# Antibody Fv variants against a bacterial YkgJ family cysteine cluster protein

Target, a YkgJ family cysteine cluster protein: MITPKLLANILESFQEKLSLCGQLVSARQCDWDCCKYTDSYILFLPGELESARALGFDTSQYNILDDQYFGGAKAVPYTMGCCVDQTLSTNAYKSLDCRLFPYWFQIENNRLLMIEGLSCPIVRNGIPIEGLRREALRIAEILSDDPDIYAFLNAGRMINYRTVTRLVPVLD

Starting Fv, numbered sequentially along each chain: VH: QITLKESGPTLVKPTQTLTLTCTFSGFSLSTEGIAVSWIRQPPGKALEWLALINSKGDKNNNPSLKSRLTVTKDTSKNQVVLTMTNMDPVDTATYYCARSEKGMYFDYWGQGTLVTVSS VL: DIQMTQSPSSLSTSVGDRVTITCRASQGIYYYLAWYQQKPGKAPKLLIYEADRLQSGVASRFSGSGSGTDFTFTISSLQPEDVATYFCQQYYTFPVTFGQGTKLEIK

Backbone model:
């Protein structure tokens, strides 16, 4: 599961993408499709919420719908675009789900796949996010070595995603 | 012709539990992106959003009333039910159910039902 | 909660006049604002969403503008059937919240 030390290391990487999302929404090129609470939700990996709180982050912007979701959690934000909302506190926790979108991960035939959300305007419009892609690949290898995270990624299936990279087979 | 209609008691005594049913037609709550909300309007006052339930069965309640509210659905009957506990005279209002799609603005409303809370 | 403050609280004007109603949010809401019309004893009717998008079937004399905290609703030429209360609603953050309304009357 995610530990405070691991989370702190991961969180150093994501500033460029969060800024891009804010710009796209302001230009009306994105409508927070990943953060709408009416038909989508935010996933927290096993240990992610506990680690965020241990690091002093504020997680109160999330309405936790299920805190036993395959060892992690399922939530919706109280605010559309919670990952880039400038009205939240300076220590508001921005989830790995939001930081990595349009990227996510899946286990298929004991192999880690990096998948890409087809509904994202960044993907549909071909907007370059190569720095995010590199960080997602780095983080995937770190996360796939954890049995709780592996089980979480193996239990869920994402719809409207495509495989963009097949990584080295994951150890059991 | 999307329609919604509220039904239930029009008079409730303080401390009692209110149960309201929203019956709708012309859409299905199984459709992705659809949610049904409960919204009330005290006489002469602003509207107040109470709660929602979406197509996936996820629920969200107004934090100021969170412990008092329960919303359930019966997709086969096209119904959404609100339960509100410990009613008080300040809860006297017209109660509406309303539909939203892709955002929390409400494109179709029921005609509303006035609920009076009085001893 | 985000407070929505409307101005004016009431307005009396003549058929054919241009009507302007303002709505201010207590914090930034981008463009996630809707406008409704409510006639006495009736449910609200959605007129505008995303601050400036006209709902299907709504007359083109209705319009909206603004982003951030300051929003404007306009009726370009007032008609007799436009006598109602108008109010804004933010849907950027939960709980979604409504303005107190502006009562529009004809002289």
């Amino acid at each position: 599961m995610i530990t405070p030390k691991l989370l702190a290391n991961i969180l150093e990487s994501f500033q460029e993408k969060l800024s891009l999302c804010g710009q796209l929404v302001s230009a009306r090129q994105c409508d927070w499709d990943c953060c709408k609470y009416t038909d989508s939700y935010i996933l927290f990996l096993p240990g992610e919420l506990e680690s965020a709180r241990a690091l002093g982050f504020d997680t109160s912007q999330y309405n936790i719908l299920d805190d036993q979701y395959f060892g992690g959690a399922k939530a919706v934000p109280y605010t559309m675009g919670c990952c880039v909302d400038q009205t939240l506190s300076t220590n508001a926790y921005k989830s790995l789900d939001c930081r990595l979108f349009p990227y996510w991960f899946q286990i298929e035939n004991n192999r880690l796949l990096m998948i890409e959300g087809l509904s994202c305007p960044i993907v549909r419009n071909g907007i370059p996010i190569e720095g995010l892609r590199r960080e997602a690949l780095r983080i995937a290898e770190i996360l796939s070595d954890d049995p709780d995270i592996y089980a979480f990624l193996n239990a869920g299936r994402m719809i409207n995603y495509r495989t963009v990279t097949r990584l080295v087979p994951v150890l059991d | 012709q999307i329609t919604l209609k509220e039904s239930g008691p029009t008079l409730v005594k303080p401390t009692q539990t209110l149960t309201l049913t929203c019956t709708f037609s012309g859409f299905s709550l199984s459709t992705e992106g659809i949610a049904v909300s409960w919204i009330r309007q005290p006489p002469g006052k602003a509207l107040e959003w109470l709660a929602l339930i979406n197509s996936k069965g996820d629920k969200n309640n107004n934090p100021s009333l969170k412990s008092r509210l329960t919303v359930t659905k019966d997709t086969s009957k096209n119904q959404v039910v609100l339960t509100m506990t410990n009613m008080d005279p300040v809860d006297t209002a017209t109660y509406y159910c309303a539909r939203s799609e892709k955002g929390m603005y409400f494109d179709y409303w029921g005609q509303g039902t006035l609920v009076t809370v009085s001893s | 909660d985000i407070q929505m403050t409307q101005s004016p609280s009431s307005l009396s004007t003549s058929v054919g006049d241009r009507v302007t109603i303002t709505c201010r949010a207590s914090q930034g809401i981008y463009y996630y604002l809707a406008w409704y019309q409510q006639k006495p004893g009736k449910a609200p009717k959605l007129l505008i969403y995303e601050a400036d998008r006209l709902q299907s079937g709504v007359a083109s004399r209705f319009s909206g503008s603004g982003s951030g905290t300051d929003f404007t609703f306009t009726i370009s030429s007032l008609q007799p059937e436009d006598v109602a209360t108008y109010f804004c609603q933010q849907y950027y953050t939960f709980p979604v919240t409504f303005g107190q309304g502006t009562k529009l009357e004809i002289k």

All structures and binding effects here are computed and would need confirming by experiment.

## Light-chain loops and CDR-H2

The first candidate combines light-chain Y31D and T93Y. In the starting design, which is the initial reference, Tyr31 rests against target Val25 and Arg28, while Thr93 hydrogen-bonds to target Thr79 and the Tyr78 backbone. Predicted affinity following the pair turns out lower. The complex cannot be modelled reliably, so the new contacts are unknown, and neither substitution can be blamed alone.

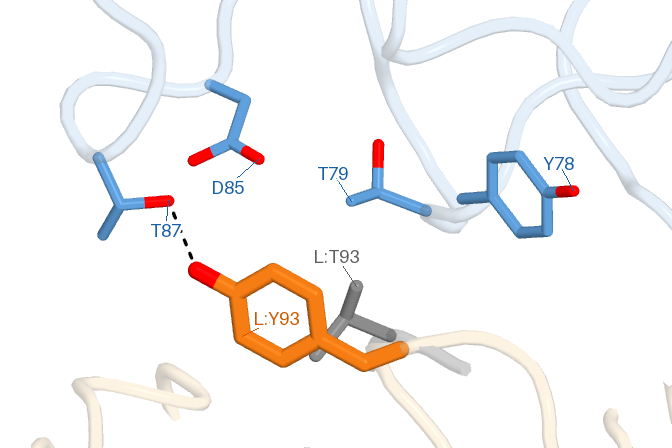
Light-chain T93Y beside target Tyr78, Thr79, Asp85 and Thr87, with the old side chain gray, the new one orange and target residues blue. The close-ups each come from a single predicted structure, whose polar contacts are dashed; the text counts only contacts that most of the models share.

Heavy-chain D58G removes a side chain that only grazes target Leu65 and Lys74. The computed consequence is weakened binding, with no dependable placement of the Fv. Such marginal contacts do not explain the loss, although glycine may loosen CDR-H2.

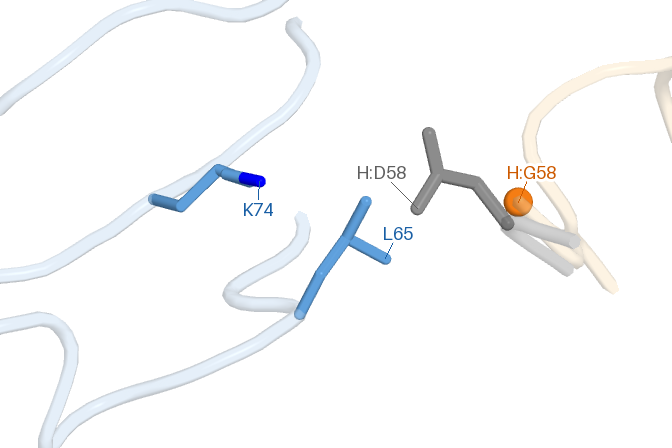
Heavy-chain D58G near target Leu65 and Lys74.

Light-chain Y31E replaces the ring lying against target Val25 and Arg28 with an acid. Swapping it in is predicted to leave the Fv a far weaker binder. Its bound geometry is uncertain, but both candidates with an acid here fare poorly, suggesting that a charge complementary to Arg28 cannot replace aromatic packing.

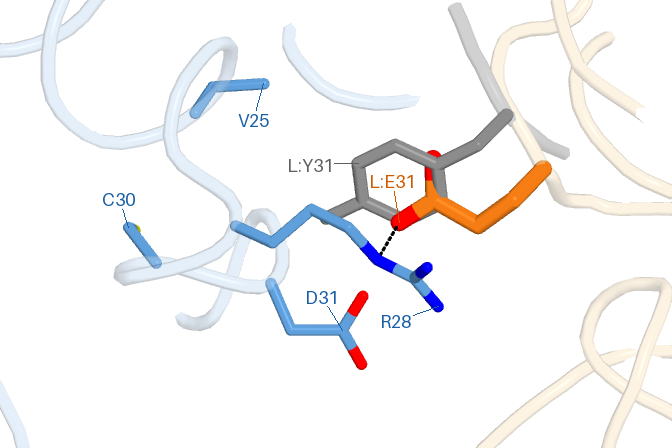
Light-chain Y31E among target Val25, Arg28, Cys30 and Asp31.

## CDR-L3 and CDR-L1 around target Met80

Consider light-chain Y92F. Tyr92 contacts target Thr79, Met80 and Asp85, pairs backbone to backbone with Met80, and hydrogen-bonds through its hydroxyl to Asp85 and the Met80 backbone. Relative to the reference, modelled affinity is essentially neither raised nor lowered, and tyrosine stays. Phenylalanine keeps the packing and backbone pairing, so the hydroxyl appears dispensable. The bond from light-chain Thr93 to target Tyr78 also disappears at little apparent cost.

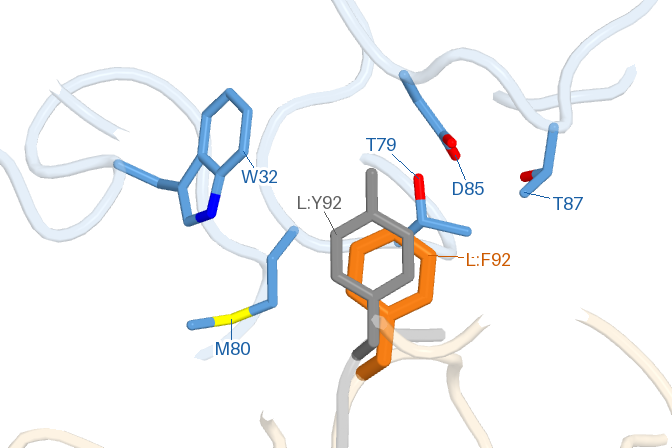
Light-chain Y92F with target Trp32, Thr79, Met80 and Asp85.

Light-chain Y92R exchanges the same tyrosine for a long, positively charged side chain. Per the model, binding moves sharply upward, and this candidate becomes the reference. Arg92 retains the contact with target Thr79 and the hydrogen bonding to Met80, and adds a bond to the Gly81 backbone. Light-chain Tyr32 gains contact with target Val25, while light-chain Thr93 again loses its bond to target Tyr78. The gain plausibly reflects arginine's ability to donate hydrogen bonds to neighbouring backbone carbonyls, since no salt bridge with target Asp85 appears.

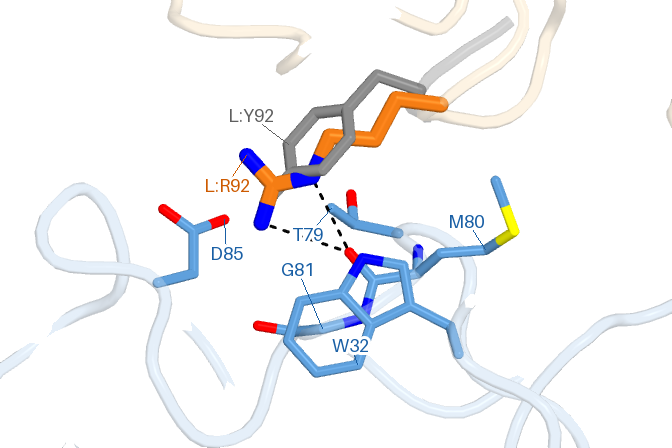
Light-chain Y92R with target Thr79, Met80, Gly81 and Asp85.

The next candidate pairs light-chain Y32F and T93L. Tyr32 sits against target Val25, Trp32 and Met80 and hydrogen-bonds to Asp31, while Thr93 bonds to target Thr79. Computed affinity following these substitutions turns out far lower, and no trustworthy bound structure emerges. Each removes a hydrogen-bonding hydroxyl, a likely cause, though their separate effects are unresolved.

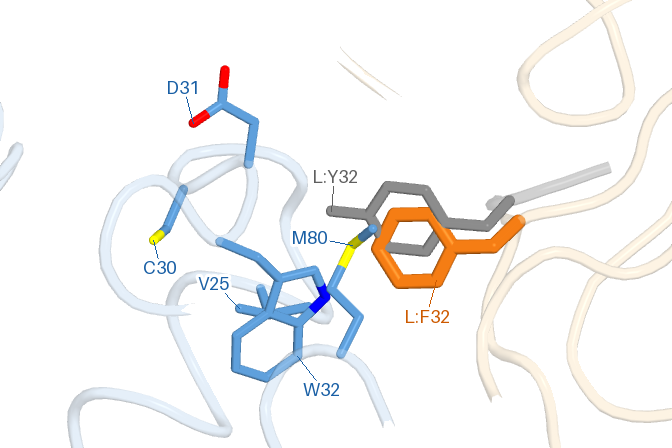
Light-chain Y32F amid target Val25, Asp31, Trp32 and Met80.

## CDR-H2 and CDR-H3

Heavy-chain K56H alters a lysine that leans on target Tyr41. The expected consequence is roughly preserved binding, and the substitution is not retained. His56 instead touches target Ile159 and hydrogen-bonds to Asn160. Heavy-chain Asn54 gains packing with target Thr38 as light-chain Tyr32 loses it with target Val25, and these exchanges seem to cancel.

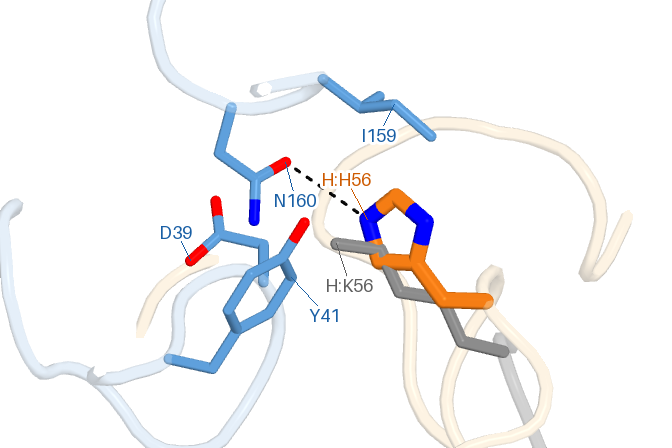
Heavy-chain K56H near target Asp39, Tyr41, Ile159 and Asn160.

Heavy-chain G103D adds a side chain where glycine makes no lasting target contact. Introducing it is predicted to make the Fv a stronger binder, and it joins light-chain Y92R in the reference. Asp103 lies against target Lys36 and forms a salt bridge with it. Heavy-chain Lys102 also gains a bridge to target Asp33, and light-chain Tyr31 a hydrogen bond to target Asp31. These pairings probably outweigh both the new acid's proximity to Asp31 and some lost packing at light-chain Tyr30 and Tyr32.

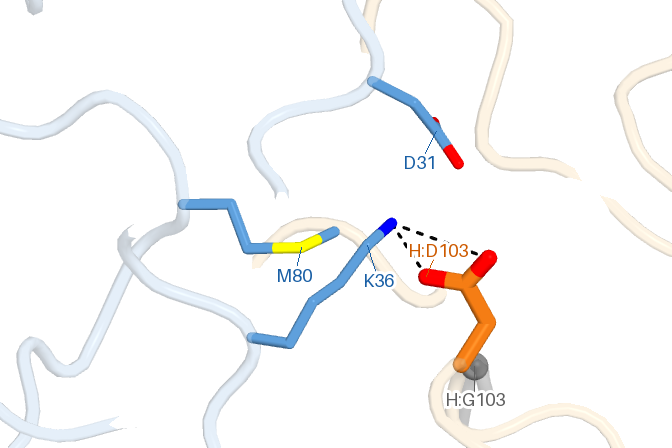
Heavy-chain G103D with target Asp31, Lys36 and Met80.

## Around target Arg28 and Tyr37

Consider light-chain D52E together with F94M. Asp52 forms a salt bridge with target Arg28, and Phe94 meets target Tyr78 through packing and a backbone hydrogen bond. Relative to the reference, predicted affinity is raised, and both substitutions are carried forward. The existing interactions persist, while Glu52 adds packing against Arg28 and Met94 against target Tyr37. Light-chain Tyr32 also gains a bond to the target Asp31 backbone. Glutamate's reach and methionine's flexibility may each improve the fit, but neither is tested alone.

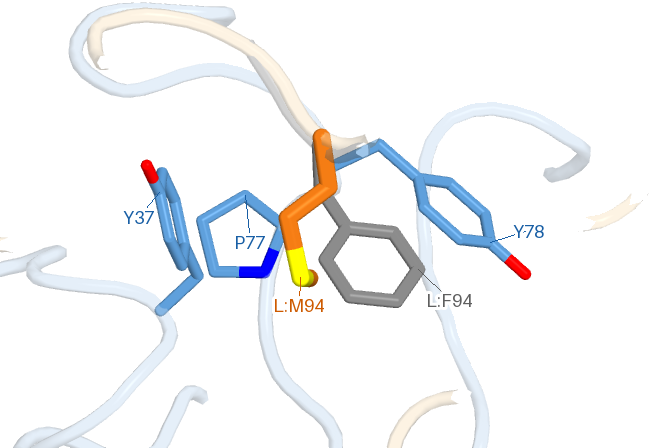
Light-chain F94M beside target Tyr37, Pro77 and Tyr78.

Heavy-chain M104R puts a charge where methionine nestles against target Tyr37 and Thr38. Modelled binding moves downward from the reference. Arg104 keeps both contacts and adds a backbone hydrogen bond to Tyr37, and new polar links form elsewhere to target Asp39 and Asp85. However, heavy-chain Asn54, Asn60 and Lys102 lose their links to target Thr38, Asn63 and Asp33, respectively. The bulkier residue may shift the heavy chain out of a better arrangement.

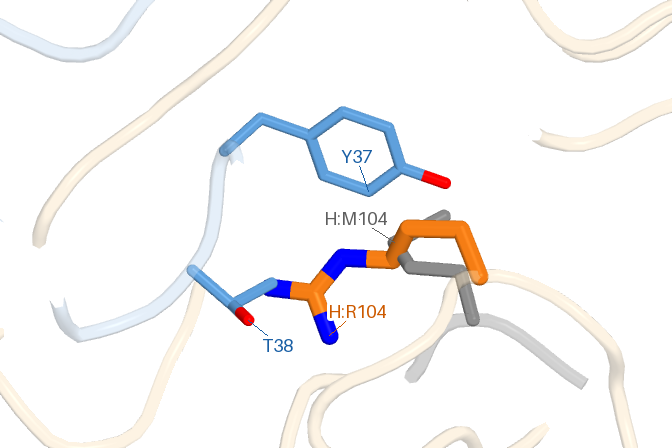
Heavy-chain M104R against target Tyr37 and Thr38.

Light-chain Y30N is combined with the light-chain reversion E52D. In the current reference, Tyr30 covers target Val25, Ser26 and Trp32, and Glu52 lies along its salt-bridge partner, target Arg28. Predicted affinity after the pair turns out lower. Asn30 scarcely reaches Val25, and Asp52 keeps the bridge without the packing. Light-chain Tyr31 and Tyr32 lose bonds to target Asp31, and light-chain Glu50 its bridge to Arg28. Shortening either side chain could account for the decline.

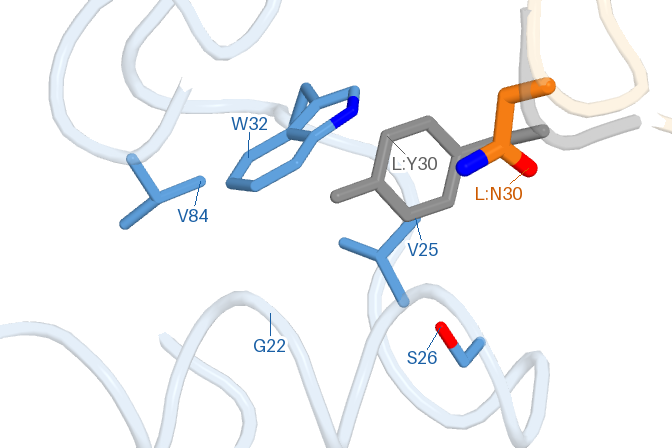
Light-chain Y30N near target Val25, Ser26 and Trp32.

Light-chain E50D shortens an acid that holds target Arg28 by a salt bridge and a backbone hydrogen bond, but also sits near target Asp31. The modelled consequence is binding of about the same strength, so Glu50 stays. Asp50 keeps only the backbone bond, and the lost attraction may be offset by reduced repulsion.

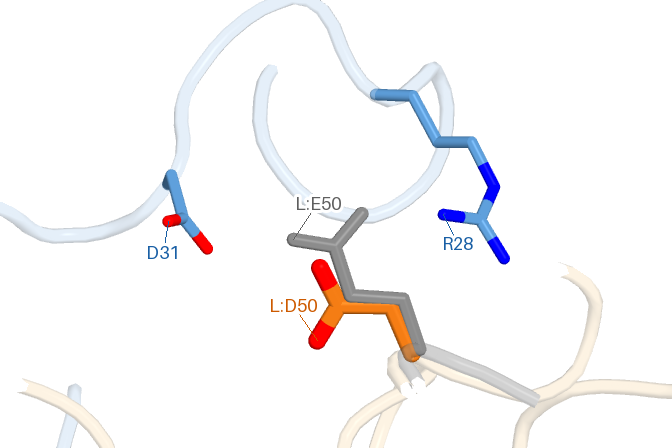
Light-chain E50D with target Arg28 and Asp31.

## CDR-L1 and CDR-L3

Light-chain Y30W enlarges the ring that contacts target Val25, Ser26 and Trp32. Swapping in tryptophan is expected to leave the Fv a weaker binder. Trp30 loses the Trp32 contact, and light-chain Tyr31 and Tyr32 again lose bonds to target Asp31. Light-chain Arg92 trades its bond to target Gly81 for a salt bridge with Asp85. The larger ring probably disturbs its neighbours.

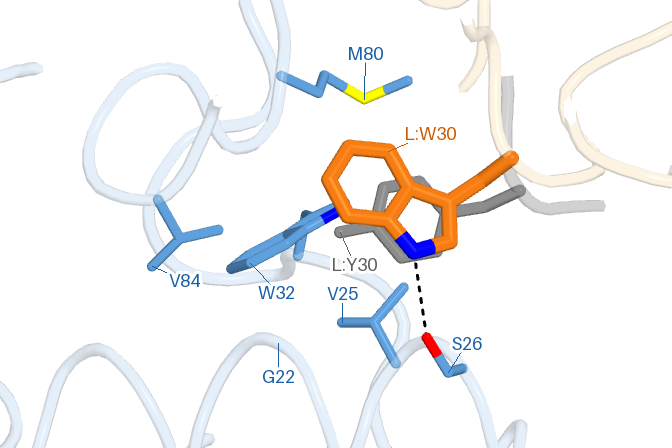
Light-chain Y30W among target Val25, Ser26, Trp32 and Met80.

Consider light-chain R92K with T93K. Arg92 bonds to the backbone of target Met80 and Gly81, and Thr93 to target Thr79. Relative to the reference, computed affinity is lowered. Lys92 bonds to target Thr79 and Met80 and bridges to Asp85 but misses Gly81, while Lys93 touches Thr79 without a hydrogen bond. Heavy-chain Asn60 and Lys102 also lose contacts. Lysine may be a poor stand-in for arginine's broad hydrogen-bonding group, although T93K could equally be responsible.

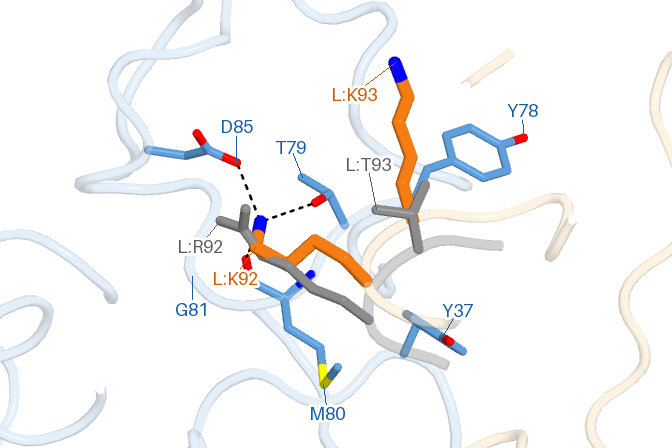
Light-chain R92K and T93K with target Thr79, Met80, Gly81 and Asp85.

## The whole interface

The best design carries heavy-chain G103D and light-chain D52E, Y92R and F94M. It is predicted to bind far better than the start, through a confidently modelled interface.

Final Fv: VH: QITLKESGPTLVKPTQTLTLTCTFSGFSLSTEGIAVSWIRQPPGKALEWLALINSKGDKNNNPSLKSRLTVTKDTSKNQVVLTMTNMDPVDTATYYCARSEKDMYFDYWGQGTLVTVSS VL: DIQMTQSPSSLSTSVGDRVTITCRASQGIYYYLAWYQQKPGKAPKLLIYEAERLQSGVASRFSGSGSGTDFTFTISSLQPEDVATYFCQQYRTMPVTFGQGTKLEIK

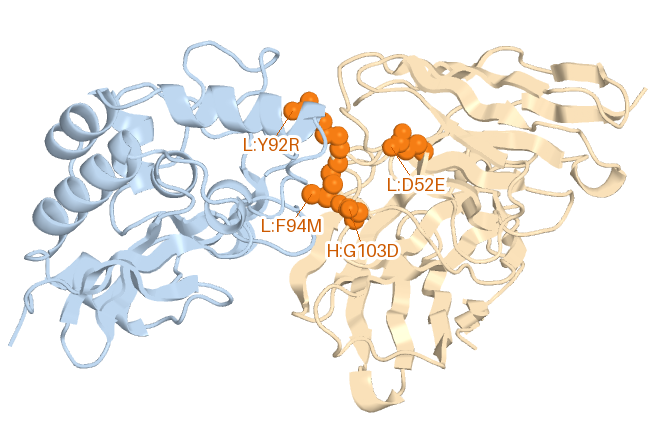
The final complex, with the target pale blue, the Fv pale orange and side chains that differ from the start as orange spheres.

The predictions favor arginine at light-chain 92, facing the backbone of target Met80 and Gly81, and aspartate at heavy-chain 103, facing target Lys36. They favor keeping light-chain Tyr30, Tyr31 and Tyr32 over the target surface around Val25, Asp31 and Trp32, light-chain Thr93 beside target Thr79, and heavy-chain Met104 against target Tyr37 and Thr38. Light-chain Glu52 and Met94 are favored as a pair, facing target Arg28 and Tyr37. Support for light-chain 32 and 93 likewise comes only from combined substitutions, while heavy-chain 56 and light-chain 50 tolerate the changes tried.

The predictions disfavor acids at light-chain 31, tryptophan at light-chain 30, glycine at heavy-chain 58 and arginine at heavy-chain 104. Added charge appears most useful where it meets a specific partner while preserving most of the surrounding hydrogen bonds.